Tuning a nanobody against a Pseudomonas terpene synthase

The target is a terpene synthase from Pseudomonas: MILSDLLGWFSCQDDSADEDCTDPQALEHLLRGVYSSAFAGSATAQGPLAAGLTDIIRRAARLAPPLWKARAGEQYANYLEPCTTALMHRTHHTQPGAEGYDSPWRNAGGFQLCLEFTYWAQNIYLPSSLYYCQPWQELRLLALNLFKAVNDLLSFRIMENPDEDTYNVLTHLRHTQGLSAHEAAREVSRRIDQWAHAFSDAQAQLPHRLAELGYDEQAVHAVVTCAHALHNQWRGNIAWHLAVPRYREIRFKGV

The starting binder is a nanobody of 121 residues: QVQLQESGGGLVQAGGSLRLSCTTSGFTSSTDALSWFRQAPGEEREFVGAIYLSSGRTDYADSVKGRFTISRDNAKNTFYLQMNSLKTEDTAVYYCAREDLLNPGPDTDVWGQGTQVTVSS

Predicted structure:
Amino acid sequence: MILSDLLGWFSCQDDSADEDCTDPQALEHLLRGVYSSAFAGSATAQGPLAAGLTDIIRRAARLAPPLWKARAGEQYANYLEPCTTALMHRTHHTQPGAEGYDSPWRNAGGFQLCLEFTYWAQNIYLPSSLYYCQPWQELRLLALNLFKAVNDLLSFRIMENPDEDTYNVLTHLRHTQGLSAHEAAREVSRRIDQWAHAFSDAQAQLPHRLAELGYDEQAVHAVVTCAHALHNQWRGNIAWHLAVPRYREIRFKGV
Amino acid sequence: QVQLQESGGGLVQAGGSLRLSCTTSGFTSSTDALSWFRQAPGEEREFVGAIYLSSGRTDYADSVKGRFTISRDNAKNTFYLQMNSLKTEDTAVYYCAREDLLNPGPDTDVWGQGTQVTVSS
């Protein structure tokens, strides 16, 4: 129920806030207000987006340790700047350049916040030393790449004006490399295959890498459990989009 | 910072074999992939195969599976494309690349200059 409410919130933010706030500065102000209400303890929720996310976060935080809310706030904060930058580009009919593209691209979809709700739903809360360790962060980034790229493939196919989308990697490849729509889709499908394989390989090496870093069996078990949950999420998402295999065989079992 | 250089292209008869080399310099990460692509005149660039540095796993396009093998020599900072049972449709410029799988934007991939492979009938 809370995850459905969160997905609804992102949908409303995309449709209503962008249409209501055509000025990037106004959007930034709105989204910062949402942050203050939902995460920073401000009592003054203003507007339905602020009230909605505040209710979602309050309901989830009741059942979670304080570190979860702090991490969720961090991931929401990473979403703000790409959103306002995307609106600026869309308003001016421009596209972001190739340099420094990856981090804003990954953050623009809101998937980082969605992943924090995955941990919440599994009732698994890694201590900070495990959450920020390199083996776990590598798995997180691979999963985020998978979620964002699969969403971009779908958005590109169904949008009326996909070449005007901002932080869509197909659109980006078309503008920076001159690829046709077919070439861009093929390249993104190939990258999805690579990320799926890389995730499976990193997941398999996770117990060994954590043991080398000095973590005990309980810590290793917690991270491995989180990795399985993350694996199941992106695998389920890719299975919905089996059209991707026209360029490469996607292997979900070996993952 | 990473630099790639291909070598080993040339002319070969159909059914023959050829080995391409790609020498890497600079830093690579355990999460990188080292890949081969090819491009025939008038055609789009095509993925051939990759080796994942985290595991040594290899992956191949269907058109070359069973005929081409990728391997790596860490001591020489070199990876190879062994091409067997060559066909005239394998004629192309072959490129090696380093792909940063954690940061996969177009500005993070590094490409070699290419080496010509020509398969005569």
């Amino acid at each position: 129920m809370i995850l459905s409410d969160l997905l609804g919130w992102f949908s409303c933010q995309d449709d209503s806030a962008d249409e209501d706030c055509t000025d990037p500065q106004a959007l930034e102000h709105l989204l910062r207000g949402v942050y203050s209400s939902a995460f920073a303890g401000s009592a003054t929720a203003q507007g339905p987006l602020a009230a909605g996310l505040t209710d979602i976060i309050r309901r989830a935080a009741r059942l979670a340790p304080p570190l979860w809310k702090a991490r969720a706030g961090e991931q929401y904060a990473n979403y703000l700047e790409p959103c306002t930058t995307a609106l600026m580009h869309r308003t001016h009919h421009t596209q972001p350049g190739a340099e420094g593209y990856d981090s804003p691209w990954r953050n623009a979809g809101g998937f980082q916040l969605c992943l924090e709700f995955t941990y919440w739903a599994q009732n698994i809360y890694l201590p900070s030393s495990l959450y920020y360790c390199q083996p776990w962060q590598e798995l997180r980034l691979l999963a985020l790449n998978l979620f964002k790229a699969v969403n971009d493939l779908l958005s590109f196919r169904i949008m009326e004006n996909p070449d005007e989308d901002t932080y869509n990697v197909l659109t980006h490849l078309r503008h920076t490399q001159g690829l046709s729509a077919h070439e861009a889709a093929r390249e993104v499908s190939r990258r999805i295959d690579q990320w799926a394989h890389a995730f499976s390989d990193a997941q398999a090496q996770l117990p060994h890498r954590l043991a080398e870093l000095g973590y005990d069996e309980q810590a290793v078990h917690a991270v491995v459990t989180c990795a399985h949950a993350l694996h199941n999420q992106w695998r389920g998402n890719i299975a919905w989009h089996l059209a991707v295999p026209r360029y490469r065989e996607i292997r979900f079992k070996g993952v | 910072q990473v630099q790639l250089q291909e070598s080993g292209g040339g002319l070969v008869q159909a059914g023959g074999s050829l080995r391409l080399s790609c020498t890497t310099s600079g830093f690579t990460s355990s999460t990188d992939a080292l890949s081969w692509f090819r491009q025939a005149p008038g055609e789009e660039r095509e993925f051939v195969g990759a080796i994942y540095l985290s595991s040594g796993r290899t992956d191949y396009a269907d058109s070359v599976k069973g005929r081409f093998t990728i391997s790596r020599d860490n001591a020489k900072n070199t990876f190879y494309l062994q091409m067997n049972s060559l066909k005239t449709e394998d004629t192309a410029v072959y490129y090696c690349a380093r792909e940063d799988l954690l940061n996969p934007g177009p500005d993070t991939d590094v490409w070699g200059q290419g080496t010509q492979v020509t398969v005569s009938s």

The site is mostly helical. One stretch of the target presents charged E187, R190 and R191, followed by Q194, W195, H197 and D201, while L141, L142, V169 and L173 add hydrophobic surface. Residues are numbered sequentially along each chain, not by an antibody scheme. Every structure and binding outcome here comes from computation, with nothing measured.

Each design is compared with the baseline, the best sequence up to that point.

Problem: What does G105Y do in the binder's CDR3?

Solution: It scores below the baseline. The glycine only grazes target D102 and R191, and the tyrosine design has no reliable predicted placement. In this sequence, the loop may have trouble accommodating a large ring.

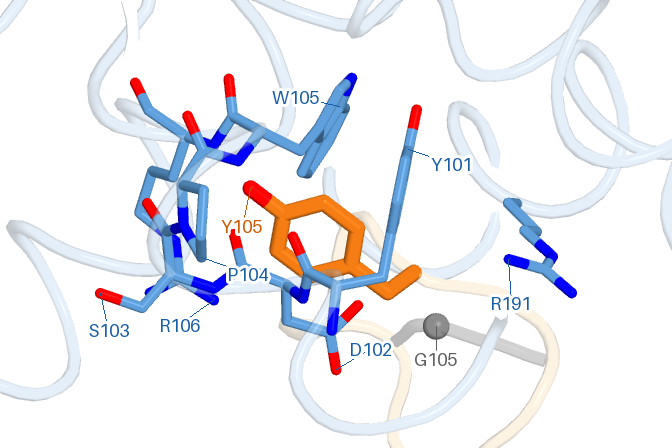
G105Y is overlaid on the earlier pose near target Y101, D102 and R191, with the old side chain gray, the new one orange and target residues blue. Here and below, any dashes link polar atoms that lie close in one sampled model; only those that persist from model to model count as bonds in the text.

Problem: How does T31K fare in CDR1?

Solution: It is predicted to diminish binding. The threonine rests against target E138, so lysine might seem a natural salt bridge partner. Yet no trustworthy complex emerges, and the contacts do not explain why.

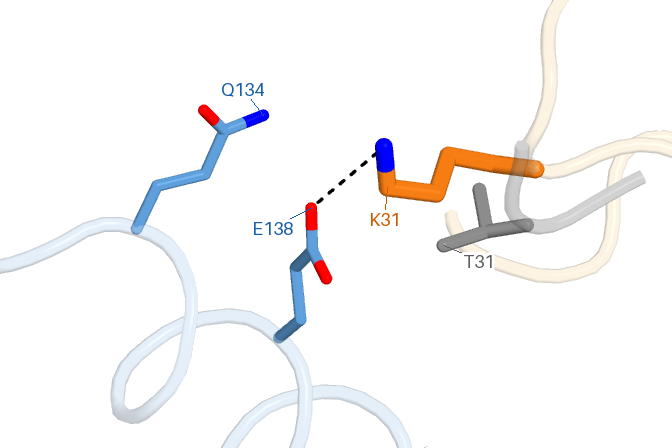
T31K is shown with target Q134 and E138.

Problem: What happens with S55K+R57Q+E99H, spanning CDR2 and CDR3?

Solution: This design scores below the baseline. Beforehand, binder S55 hydrogen bonds to target D201, R57 lies against target H197, and E99 forms a salt bridge with target R190 and a hydrogen bond with Q194. The mutant's position is uncertain. Disrupting these polar pairings could be costly, but no single mutation can be blamed.

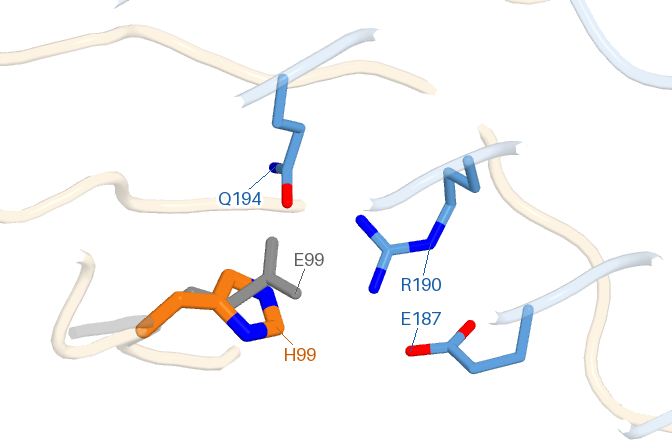
E99H is overlaid on the earlier pose beside target E187, R190 and Q194.

Problem: What is the effect of an acid in CDR3, through G105E?

Solution: Predicted binding weakens, and the model cannot settle on a complex. Glycine sits close to both target D102 and R191, so glutamate would face repulsion as well as attraction. Lost backbone freedom may also matter.

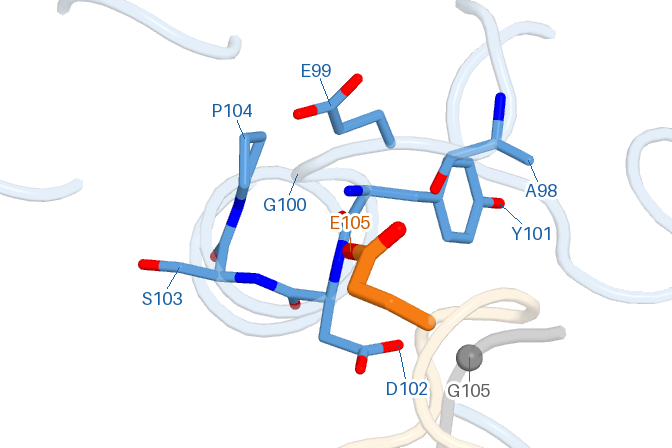
G105E is laid onto the earlier pose alongside the target segment from A98 to P104.

Problem: How does N103D in CDR3 compare?

Solution: It scores below the baseline. Asparagine makes only glancing contact with target D102 and R106, and the mutant cannot be placed with confidence. Aspartate keeps the shape but adds a negative charge, which may sit poorly beside target D102.

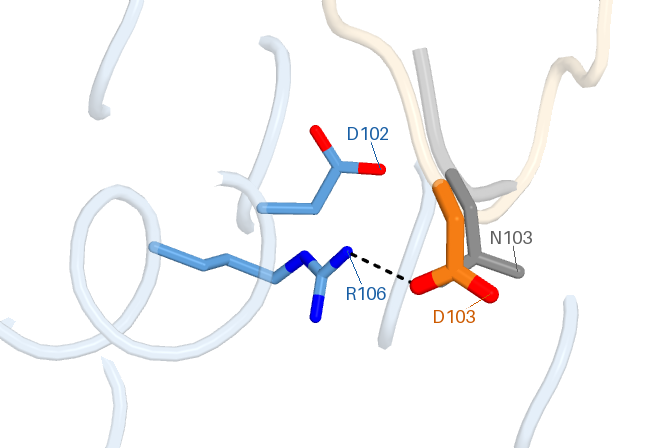
N103D appears with target D102 and R106.

Problem: What does P104K+D107Y+D109E do to CDR3?

Solution: The combination is predicted to diminish binding. In the baseline, binder P104 nestles against target N145 and W195, D107 touches target A98 and hydrogen bonds to the G100 backbone, and D109 brushes target R191. The new contacts cannot be read reliably. Losing a rigid proline or a hydrogen-bonding acid might unsettle the loop, though the effects are not separated.

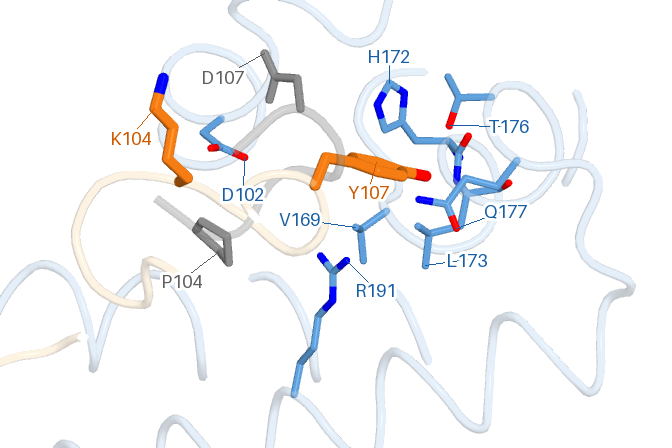
D107Y and P104K are overlaid on the earlier pose near target D102, V169, H172, L173 and R191.

Problem: What about N103S in CDR3?

Solution: It scores above the baseline and is carried forward. Where asparagine hardly engaged the target, serine hydrogen bonds to target D102 and makes a backbone hydrogen bond with R191. A small, neutral hydroxyl seems to suit this spot better than an amide or an acid.

Neighbouring contacts shift too. Target R191 gains a salt bridge with binder E99 and a backbone hydrogen bond with binder D100, and binder P104 meets target Y101. In exchange, binder L101 and P104 lose contacts with target N145, and binder P106 leaves target H172.

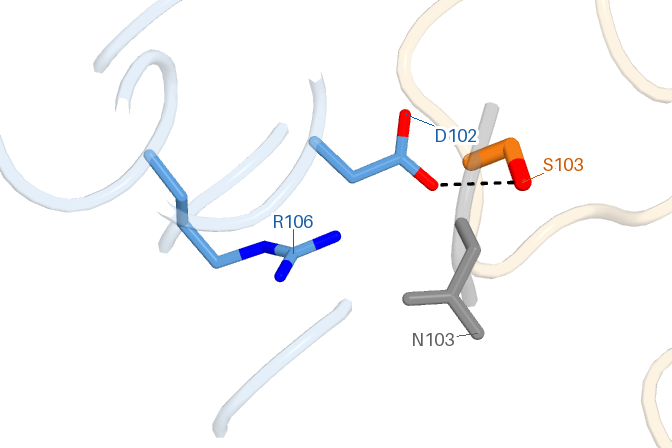
N103S is shown with target D102 and R106.

Problem: How does the conservative CDR3 swap E99D fare?

Solution: It scores far below the baseline. Binder E99 now bridges target R190 and R191 while hydrogen bonding to Q194, whereas the aspartate design yields no dependable arrangement. The charge is unchanged, so glutamate's extra methylene probably supplies the necessary reach.

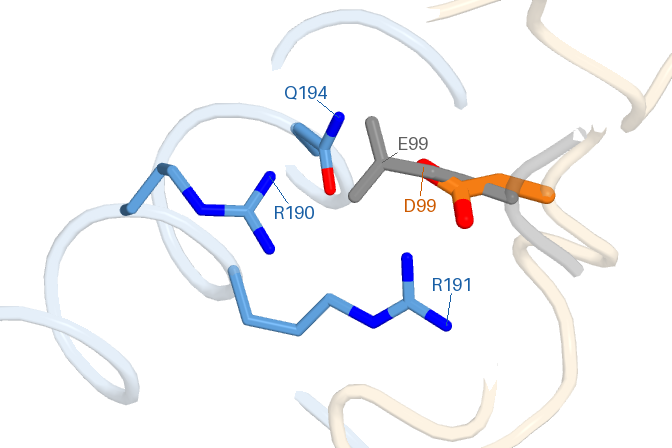
E99D is drawn with target R190, R191 and Q194.

Problem: And what does E99K do at the same position?

Solution: It is predicted to diminish binding sharply, leaving the complex unresolved. Lysine would bring a positive charge to the two target arginines that glutamate paired with. Together with E99D, this suggests that both charge and length matter.

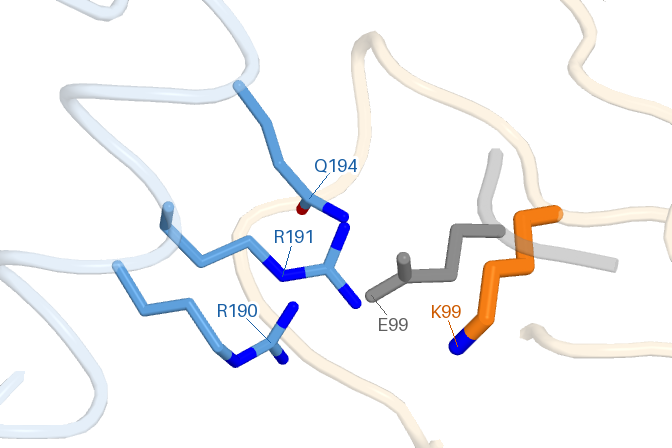
E99K is drawn with target R190, R191 and Q194.

Problem: What follows from R57E+D59H+P106S, across CDR2 and CDR3?

Solution: The design scores far below the baseline. Binder R57 had leaned on target H197 and formed a salt bridge with D201, D59 had skimmed target H197, and P106 had fitted against target L173 and E187. No convincing placement remains. Charge reversal beside target D201 and loss of the proline ring are both plausible causes.

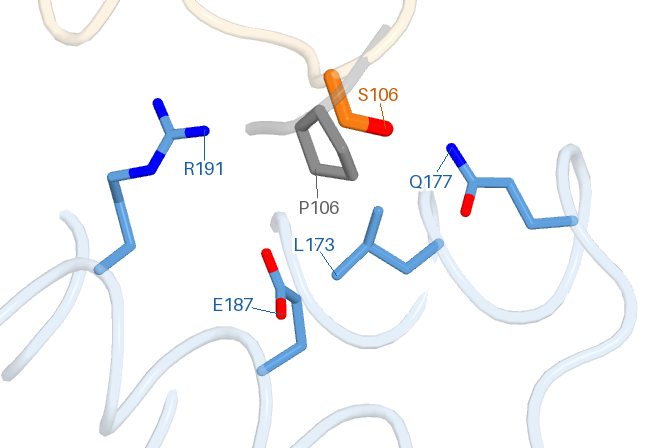
P106S is overlaid on the earlier pose with target L173, Q177, E187 and R191.

Problem: How does CDR2 respond to S55D?

Solution: Predicted binding drops steeply. Serine touches and hydrogen bonds to target D201, while the mutant's contacts are uncertain. Aspartate normally cannot donate that bond and would put two negative charges together, a likely explanation.

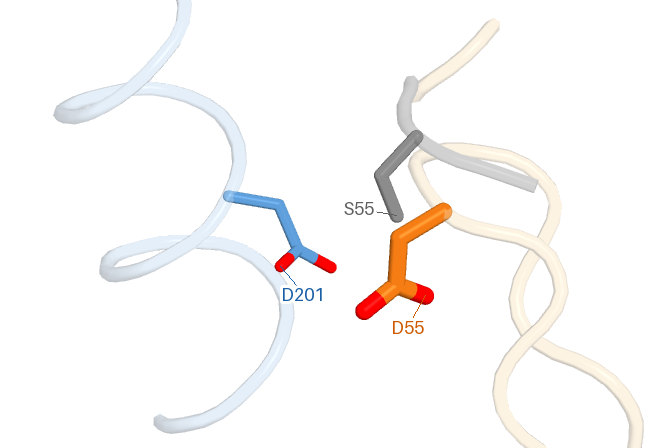
S55D is shown beside target D201.

Problem: What does A33V+L101Q+G105Y do across CDR1 and CDR3?

Solution: It is predicted to boost binding, and all three mutations join N103S in the baseline. Binder V33 presses against target Q194, which alanine scarcely reached. Q101 keeps leucine's contact with target Q194 and its backbone hydrogen bond with W195, then adds hydrogen bonds to both, packing against W195 and a backbone bond with N145. Binder Y105 lies against target Y101, where glycine only grazed target R191.

Elsewhere, binder S54 gains a hydrogen bond to target D201, while binder L102 and S103 lose backbone bonds with target N145 and R191, respectively. Glutamine's amide plausibly suits this partly polar patch, but the credit belongs to the set. G105Y alone scored below the starting design, so either its effect depends on context or the other mutations outweigh it.

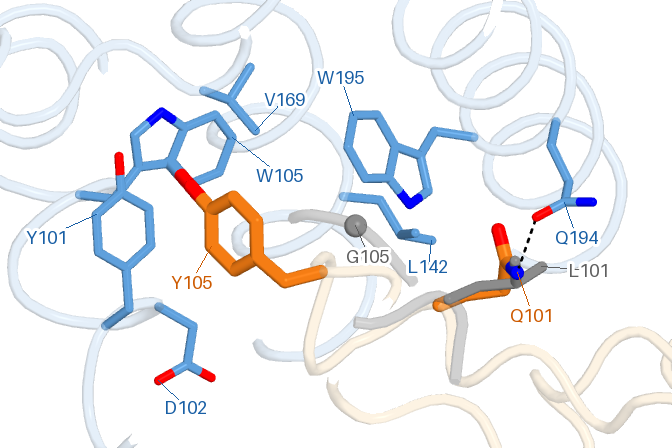
L101Q and G105Y appear with target residues including Y101, V169, Q194 and W195.

Problem: What happens when V33L enlarges the CDR1 side chain?

Solution: The design scores far below the baseline and has no credible docked arrangement. Valine sits against target Q194, and alanine was also accommodated, so leucine may simply be too long for the space.

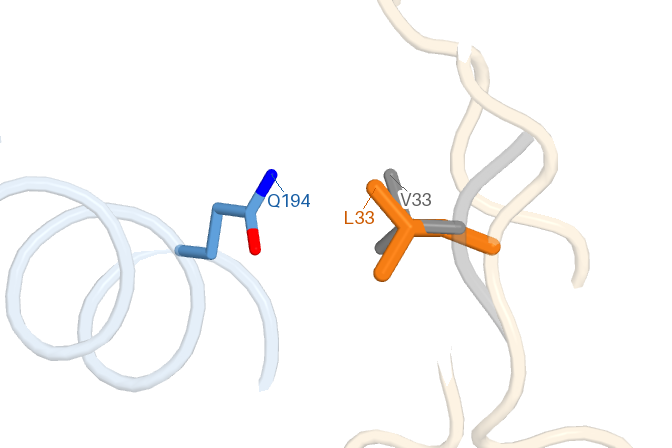
V33L is shown with target Q194.

Problem: What is the effect of D100P in CDR3?

Solution: It scores above the baseline and is kept. Aspartate made a backbone hydrogen bond with target R191, which proline only brushes. Binder Q101 gains contact with target A198, and binder Y105 with target W195.

There are costs as well. Q101 gives up a hydrogen bond to target W195 and its backbone bond with N145, binder S55 loses packing against target D201, and binder D109 approaches the like-charged target E187. The contacts alone do not explain the gain, though proline may hold the loop in a useful shape.

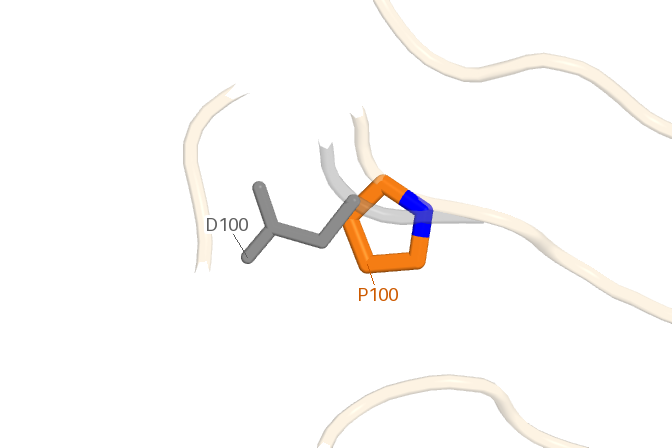
D100P is shown with no target residue close enough to draw.

The best design overall carries A33V+D100P+L101Q+N103S+G105Y and scores far above the start, with a confidently predicted interface.

Its sequence is: QVQLQESGGGLVQAGGSLRLSCTTSGFTSSTDVLSWFRQAPGEEREFVGAIYLSSGRTDYADSVKGRFTISRDNAKNTFYLQMNSLKTEDTAVYYCAREPQLSPYPDTDVWGQGTQVTVSS

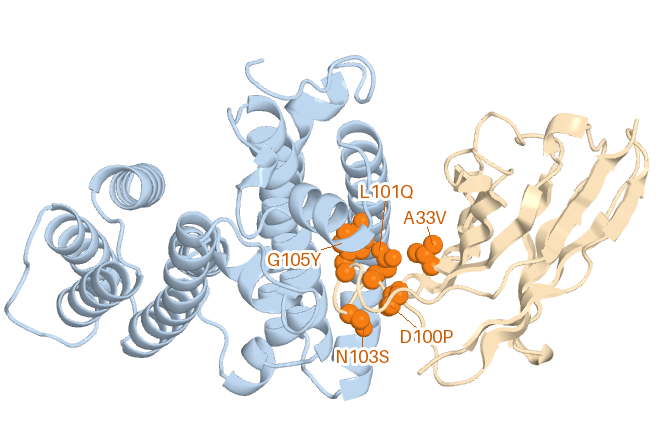
The final complex shows the target in pale blue and the binder in pale orange, with side chains that differ from the start as orange spheres.

What does this target want from a binder? The predictions favor glutamate at binder position 99, reaching target R190, R191 and Q194. Around it, they favor compact V33 and aromatic Y52 against target Q194, and the amide of Q101 beside target Q194 and W195. In CDR2, the hydroxyls of S54 and S55 suit target D201, while R57 engages target H197. Framework F37 and F47 cover target R190, and E44 pairs with target R186.

Along CDR3, the favored pattern is proline at 100, a small neutral serine at 103, and nonpolar surface for packing. Binder L102 meets target L141 and L142, P106 meets target L173, and Y105, in this sequence context, spans target V169, R191 and W195. The predictions argue against shortening or reversing the charge of binder E99, placing leucine at 33, or putting acids at 55, 103 or 105.